Interviewer: The target is non-canonical purine NTP pyrophosphatase, with this sequence: MKILYGTGNIAKINSMKNMLRNLEIEIISLNDVNLKVEKIYENGNSPLENAKIKAFAYYKVWGKPVFSCDSALYIDRMDFYHQPGVHVRRINGGELNDEEMIKYYTELASKAGGEVKAKYKNAICLILDEKKVFEYDGNDIAEEFIITSEPHKKRKRGFPLDSISKDIKTGKYYMDLSYYTESQKNMINGFRDFFIRSLVL

The starting design is an 84-residue minibinder: GPMAMYFNFDRHLRLLEFVRKQIHKKFREGIITRREKRKALHYVREIRKATLRAKRAGEKGINADDIGKFFQKLIKLFREIRER

This is the structural model for those sequences.
Amino acid sequence: MKILYGTGNIAKINSMKNMLRNLEIEIISLNDVNLKVEKIYENGNSPLENAKIKAFAYYKVWGKPVFSCDSALYIDRMDFYHQPGVHVRRINGGELNDEEMIKYYTELASKAGGEVKAKYKNAICLILDEKKVFEYDGNDIAEEFIITSEPHKKRKRGFPLDSISKDIKTGKYYMDLSYYTESQKNMINGFRDFFIRSLVL
Amino acid sequence: GPMAMYFNFDRHLRLLEFVRKQIHKKFREGIITRREKRKALHYVREIRKATLRAKRAGEKGINADDIGKFFQKLIKLFREIRER
Repeated sequence: MKILYGTGNIAKINSMKNMLRNLEIEIISLNDVNLKVEKIYENGNSPLENAKIKAFAYYKVWGKPVFSCDSALYIDRMDFYHQPGVHVRRINGGELNDEEMIKYYTELASKAGGEVKAKYKNAICLILDEKKVFEYDGNDIAEEFIITSEPHKKRKRGFPLDSISKDIKTGKYYMDLSYYTESQKNMINGFRDFFIRSLVL
Repeated sequence: GPMAMYFNFDRHLRLLEFVRKQIHKKFREGIITRREKRKALHYVREIRKATLRAKRAGEKGINADDIGKFFQKLIKLFREIRER
């Protein structure tokens, strides 16, 4: 079954293809079908609302099965009004590039004593047709980790925070791991379960 | 493939039980026919057998081809139902 991943982020597309590889689901990109979509205004207050906004915008142009995701970042010991939330890249009205993201979040971790726990709350909206819309933001697609003030030398294009992320259990940098963390394994299984439930039901 | 390295058999078996219950629900609601229910349940049983066989073998990074094959058949069946 072919499903469009409504995103312009190639790293996200490749990551999702890896997560779903054994489910006989063909993830296709905007480039695969030469789909041009105007910039989507994500004015939602939650990752689920933004995932829905994106998925419906892509569906309006595509007219076939499509999904979109969104993420919100929450930082331990930070008050509600200062949380990044759905504005992970959008600080003070501007969009940060990958290196600006690293600088901003390492400074945040430095102020918290060098390391701080963080959580991505992820959401997904899958549209099969106008009457078959599936939404999910459960804790089993969340990801927990440590943000550190000391960046790793390596970079991962499209995932800038991976260079400043550590596994909670082992304290190792993400960039040094040859395996998925326990939180990442749970997240991957959560996404797989969502697609199975949605596509067979 | 790399994704097979973290296949959680117990989580997968619980998902199959959920799918089985939903097939019975769809039949009770008149969404699927008795023949379609029997076909869907057959695919669920084959997936479950393949999952248990892989779990008993103690395989890490298992070949999911048999598991994927029957999931594809199940997904195709429900796609055809949705399109009518």

What is the site like?

Designer: It is mostly helix and loop, taking in the target's Asn18 to Glu24, Asp140, Leu177 to Tyr180 and much of Ile188 to Leu201. Hydrophobic side chains lie among charged and polar ones. Every structure here is computed, and each statement about binding is a prediction drawn from a modeled interface, not a measurement.

Interviewer: The first step changes Leu15 to Val, in the binder's first helix. What happens?

Designer: Predicted affinity is about the same, so the start remains the current lead. Valine is shorter and branches closer to the backbone, but neither design has a reliable placement on the target, so there are no contacts to compare.

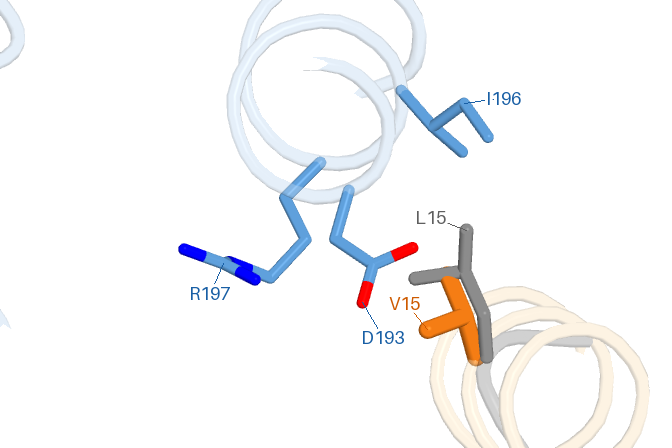
Binder Leu15 to Val, with the old side chain in gray, the new one in orange and target Asp193, Ile196 and Arg197 in blue. These views use one predicted model apiece and draw its polar contacts as dashes; the description keeps to bonds found in a majority of the models.

Interviewer: What about Arg11 to Tyr, in the same helix?

Designer: That variant is predicted to bind worse and is dropped. It trades a flexible, positive side chain for a neutral aromatic ring. The charge may matter, though without a trustworthy pose for either design that is only an inference.

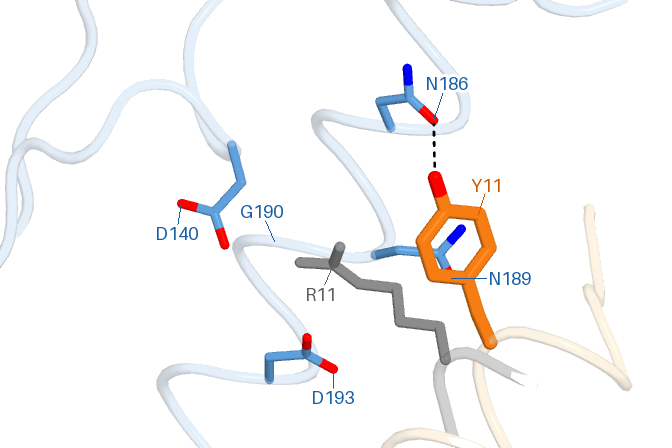
Binder Arg11 to Tyr, near target Asp140, Asn189 and Asp193.

Interviewer: And Gln72 to Ile, in the binder's third helix?

Designer: The predicted effect is neutral, and glutamine stays. Replacing a polar amide with a branched hydrocarbon leaves the binder's position as uncertain as before.

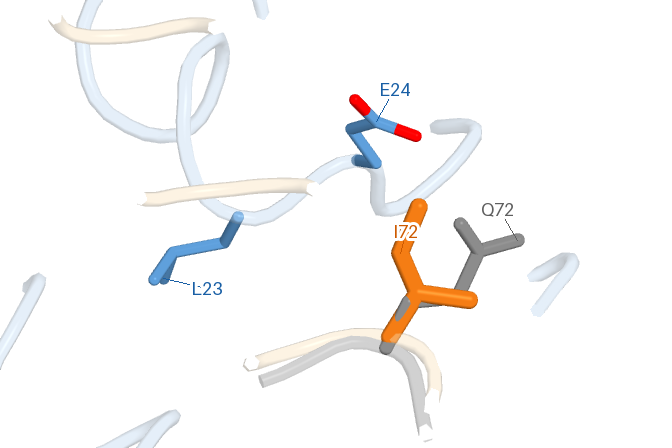
Binder Gln72 to Ile, beside target Leu23 and Glu24.

Interviewer: How does Leu15 to Ser fare?

Designer: Predicted affinity hardly moves, so the current lead stands. Serine is small and polar, quite unlike leucine, but neither design docks convincingly. There may be little interface here for the mutation to disturb.

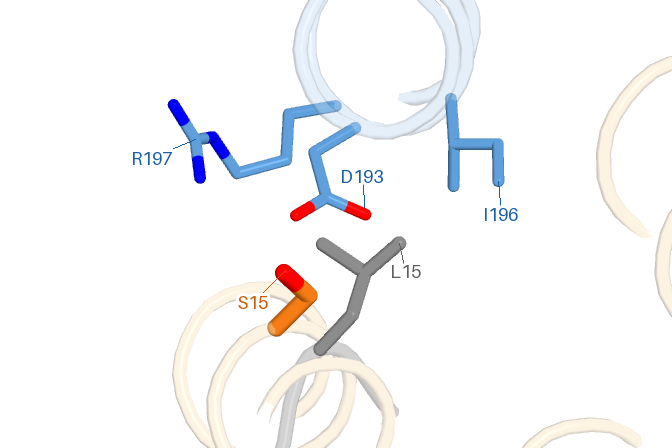
Binder Leu15 to Ser, with target Asp193, Ile196 and Arg197.

Interviewer: Next is Phe71 to Met, in the third helix.

Designer: This design is predicted to bind better and becomes the current lead. The binder now takes a well-defined pose, with Met71 resting against the target's Ile196. Methionine is hydrophobic but flexible, so it plausibly fits this surface more easily than a rigid ring does.

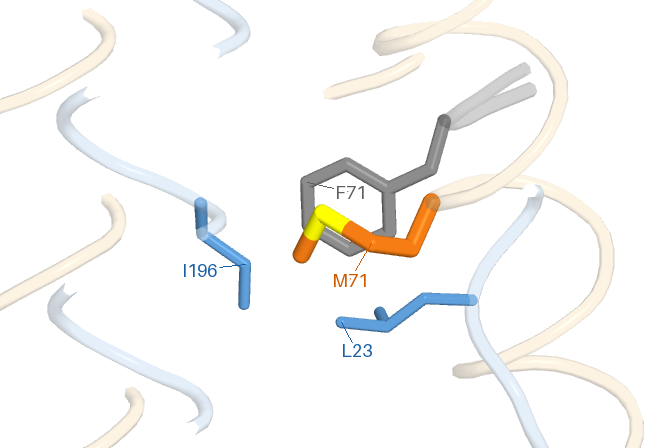
Binder Phe71 to Met, beside target Leu23 and Ile196.

Interviewer: With Met71 carried forward, what does Ala4 to Gln do?

Designer: It makes no real difference to predicted affinity and is not kept. Ala4, in the binder's opening loop, has no consistent partner, and glutamine only grazes the target's Tyr180. Such a light touch probably adds little.

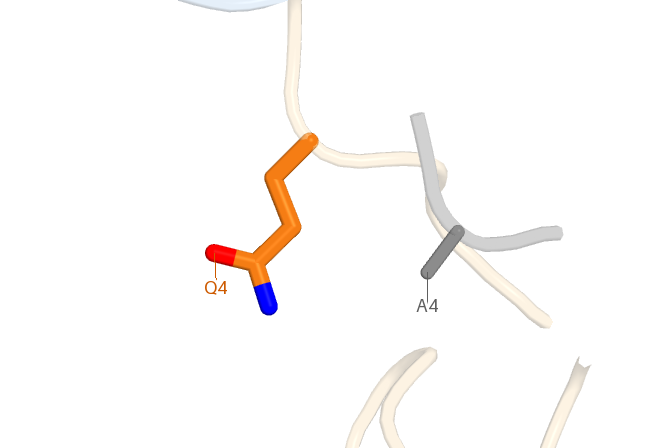
Binder Ala4 to Gln, with the old binder laid onto the new pose and no target residue close enough to draw.

Interviewer: What comes of Leu15 to Asn?

Designer: Predicted affinity is lower. In the current lead, Leu15 lies against the target's Asp193, Ile196 and Arg197, and with asparagine the pose becomes uncertain. Leucine can cover both isoleucine and the carbon stems of charged residues, which a polar amide probably does less well. Leucine stays.

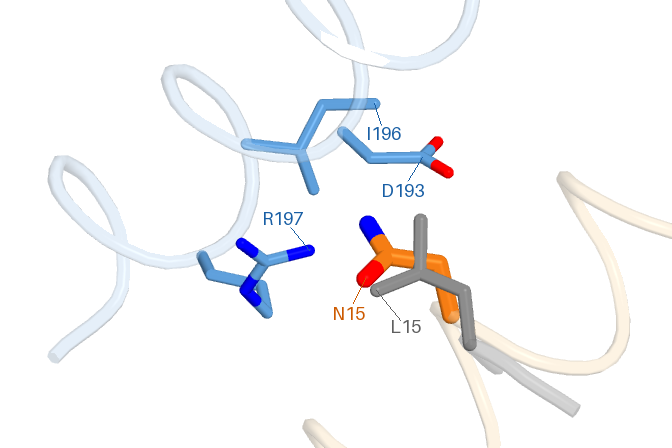
Binder Leu15 to Asn, facing target Asp193, Ile196 and Arg197.

Interviewer: And Arg11 to Lys?

Designer: The predicted effect is negative, so arginine is retained. Arg11 forms salt bridges with the target's Asp140 and Asp193 and touches its Asn189, while the lysine variant has no dependable pose. Charge alone seems insufficient. Arginine's broad guanidinium group may span two carboxylates in a way that neither lysine nor tyrosine can.

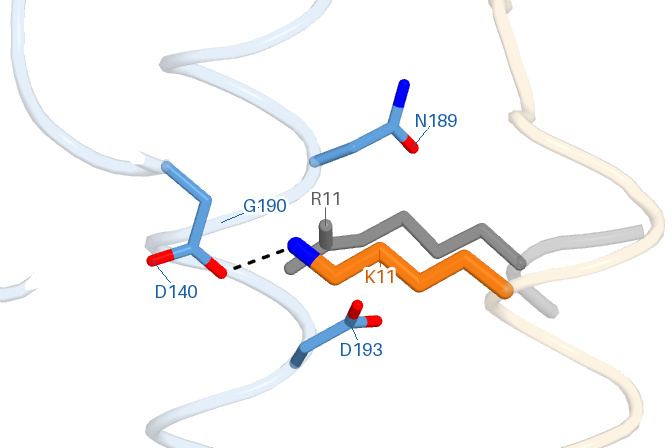
Binder Arg11 to Lys, near target Asp140, Asn189 and Asp193.

Interviewer: In the opening loop, what about Tyr6 to Gln?

Designer: It is predicted to bind worse and is set aside. Tyr6 leans on the target's Tyr180 and Lys185, and with glutamine the binder loses its clear placement. The ring likely offers a broad packing surface that glutamine lacks.

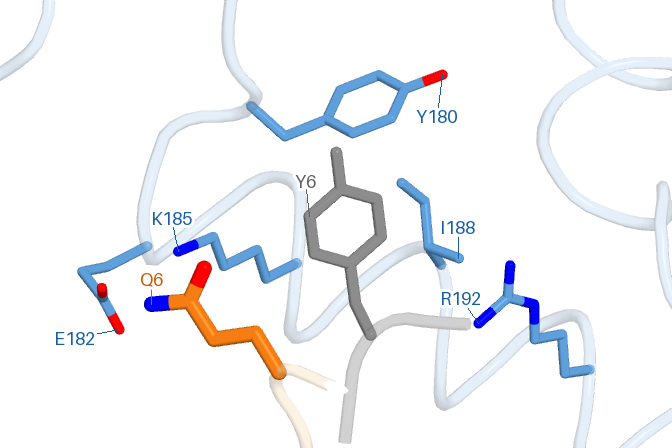
Binder Tyr6 to Gln, with the variant laid onto the earlier design's pose near target Tyr180, Lys185 and Arg192.

Interviewer: The next step is Leu15 to Phe. How does it compare?

Designer: Predicted affinity is far lower, and the current lead holds. Leucine's packing against the target's Asp193, Ile196 and Arg197 gives way to an unresolved pose. Phenylalanine is hydrophobic too, so its bulk or shape is the likely problem. Together with asparagine, it suggests that both fit and nonpolar character matter. Valine and serine say less, since their comparison is with a design that has no settled pose to lose.

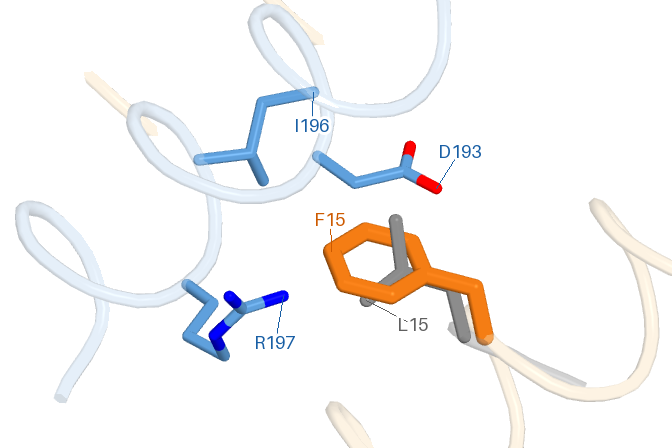
Binder Leu15 to Phe, with target Asp193, Ile196 and Arg197.

Interviewer: What does Tyr6 to Glu give?

Designer: A negative predicted effect, so tyrosine stays. The ring that meets the target's Tyr180 and Lys185 is gone, and the pose is again unreliable. Glutamate could in principle pair with that lysine, but its charge apparently does not make up for the lost packing.

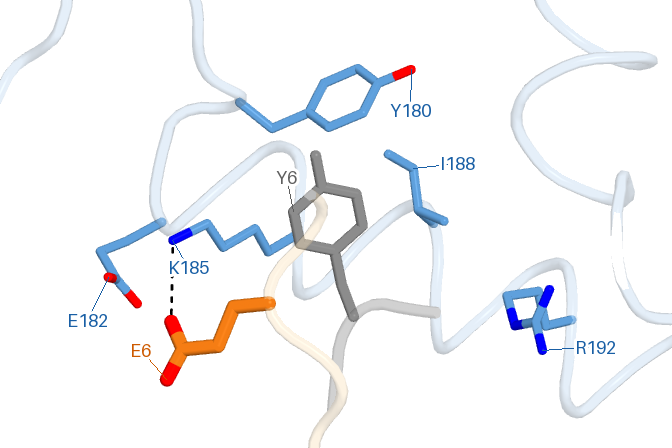
Binder Tyr6 to Glu, near target Tyr180, Glu182 and Lys185.

Interviewer: Back in the third helix, how about Gln72 to Met?

Designer: The variant is predicted to bind about as well, and it is not adopted. Both side chains rest against the target's Glu24, so the more hydrophobic one finds no new partner.

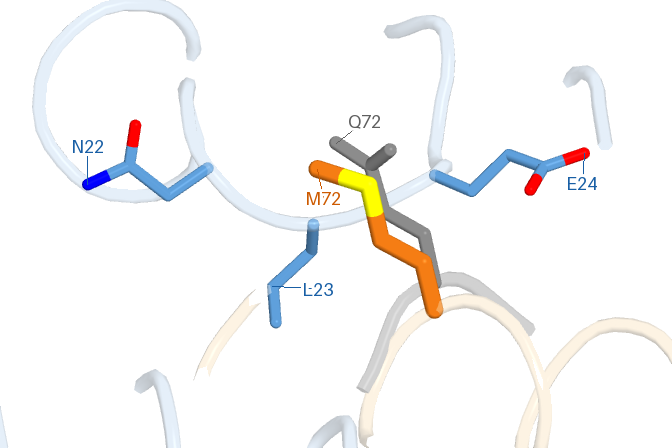
Binder Gln72 to Met, beside target Asn22, Leu23 and Glu24.

Interviewer: And Lys76 to Arg, one turn along?

Designer: Predicted affinity is essentially unchanged, so lysine remains. Lys76 has no lasting contact in the current lead, whereas arginine forms a salt bridge with the target's Glu24. The contacts don't explain why that brings no gain, although a salt bridge often barely repays the cost of taking its charges out of water.

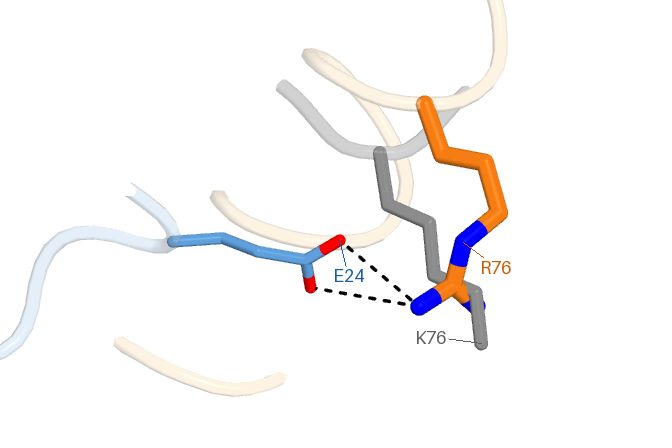
Binder Lys76 to Arg, with target Glu24.

Interviewer: What happens with Ile75 to Leu, in the same helix?

Designer: Predicted affinity is far higher, making this the current lead. Ile75 contacts the target's Leu199, while Leu75 sits against its Leu23 and Glu24. Elsewhere, binder Phe18 and Gln22 gain packing against target Val200, and binder Asp65 gains a hydrogen bond to target Asn22. Binder Lys26, Gln72 and Leu74 lose their contacts with target Leu201, Glu24 and Val200, respectively.

The two side chains are isomers, so this points to shape. Moving the branch away from the backbone may let the helices seat differently, and leucine also favors helix formation. The gain may therefore be spread across the interface.

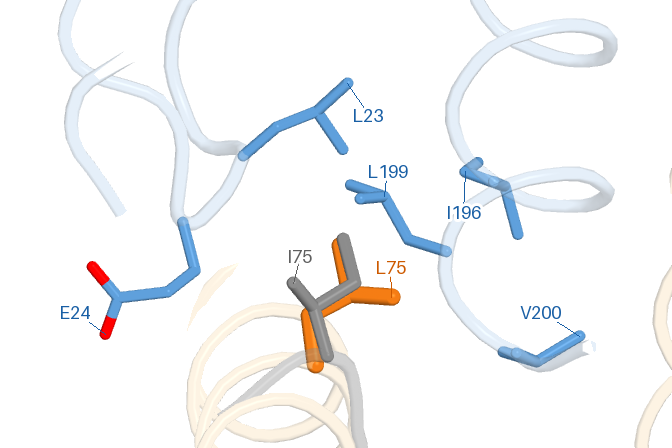
Binder Ile75 to Leu, among target Leu23, Glu24, Ile196, Leu199 and Val200.

Interviewer: With Met71 and Leu75 in place, what does Tyr6 to Gln do?

Designer: Here it is predicted to bind far worse, and tyrosine is kept. Tyr6 now lies against the target's Arg192 and hydrogen bonds to it, while glutamine touches the target's Lys185 instead. Binder Asp65 also loses its bond to target Asn22, although binder Lys26 gains one to the backbone of target Leu201. Tyrosine's partners differ between the two leads, but in both its ring seems to help position the binder.

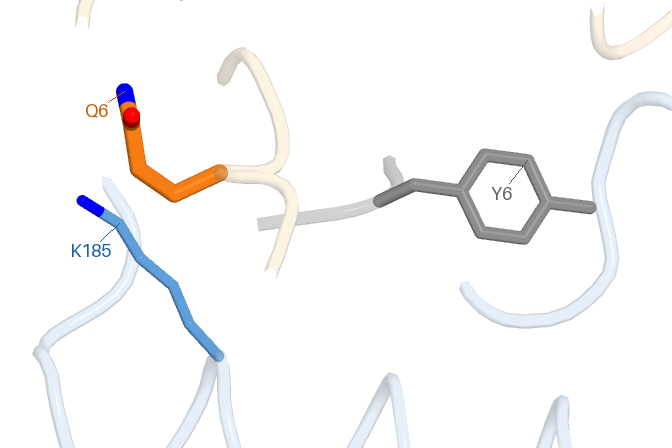
Binder Tyr6 to Gln, with the old binder laid onto the new pose near target Lys185.

Interviewer: And at the neighboring position, Phe7 to Leu?

Designer: The predicted effect is strongly positive, and this becomes the current lead. Phe7 rests on the target's Lys185 and makes a backbone hydrogen bond to its Asn189, whereas Leu7 packs against that asparagine. Binder Pro2 now reaches target Arg21, and binder Met3 reaches target Ser178 and Tyr179, while binder Gln72 loses touch with target Leu23. The smaller side chain may let more of the opening loop settle onto the target.

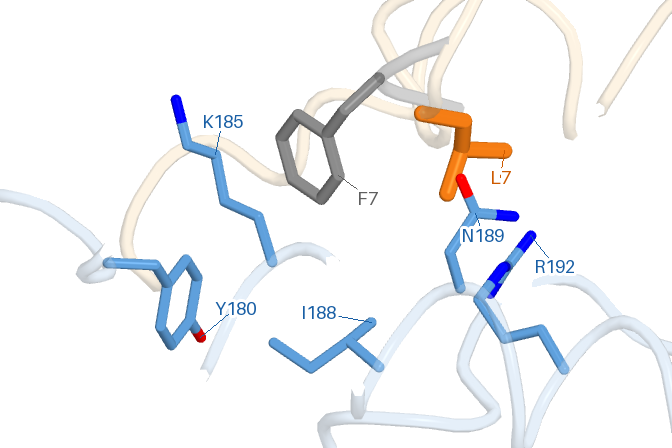
Binder Phe7 to Leu, near target Lys185, Ile188, Asn189 and Arg192.

Interviewer: What about Pro2 to Ile, in that loop?

Designer: Predicted affinity stays about level, so proline remains. Either residue touches the target's Arg21, which suggests that this contact does not depend on proline's rigid ring.

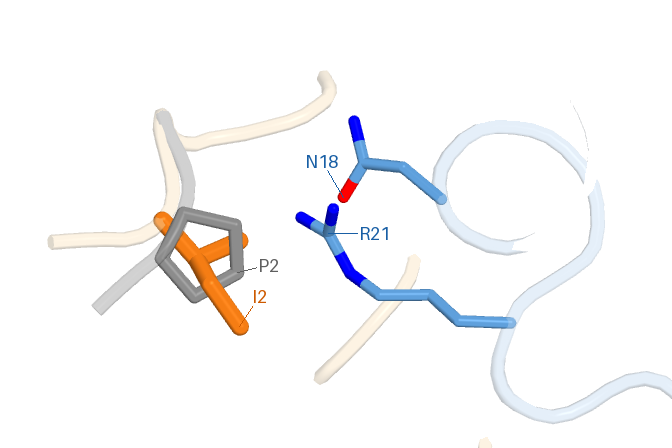
Binder Pro2 to Ile, beside target Asn18 and Arg21.

Interviewer: Which design comes out best overall?

Designer: The one carrying Phe71 to Met, Ile75 to Leu and Phe7 to Leu. It has a confidently modeled interface and is predicted to bind far better than the start. Its sequence is: GPMAMYLNFDRHLRLLEFVRKQIHKKFREGIITRREKRKALHYVREIRKATLRAKRAGEKGINADDIGKFMQKLLKLFREIRER

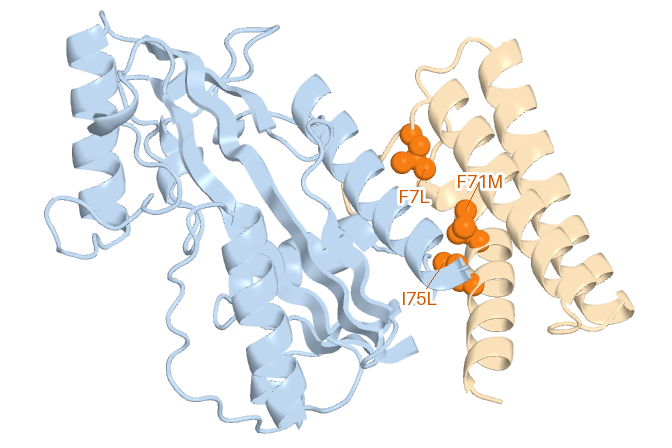
The whole final complex, with the target in pale blue, the binder in pale orange and the side chains that differ from the start as orange spheres.

Interviewer: So what does this target want from a binder?

Designer: The predictions favor well-fitted hydrophobic side chains over the target's Leu23, Ile196 and Val200. Binder Met71 and Leu75 meet the first, Met71 and Leu15 the second, and Phe18, Val19 and Phe78 the third. Beside that patch, they favor arginine at binder position 11, bridging target Asp140 and Asp193. Binder Asp65 and Arg79 add salt bridges to target Arg21 and Glu24, though no mutation tests their worth.

In the binder's opening loop, the predictions prefer leucine at position 7, against target Asn189, with binder Met3 and Met5 supplying further packing. They also prefer tyrosine at position 6, although that evidence comes from earlier leads and the final contacts don't explain it.

They argue against phenylalanine at binder positions 7, 15 and 71, isoleucine at 75, asparagine at 15, glutamine or glutamate at 6, and lysine or tyrosine at 11. The mutations at 2, 4, 72 and 76 change little, even when one adds a salt bridge. Every predicted gain comes from exchanging one hydrophobic side chain for another of a different shape.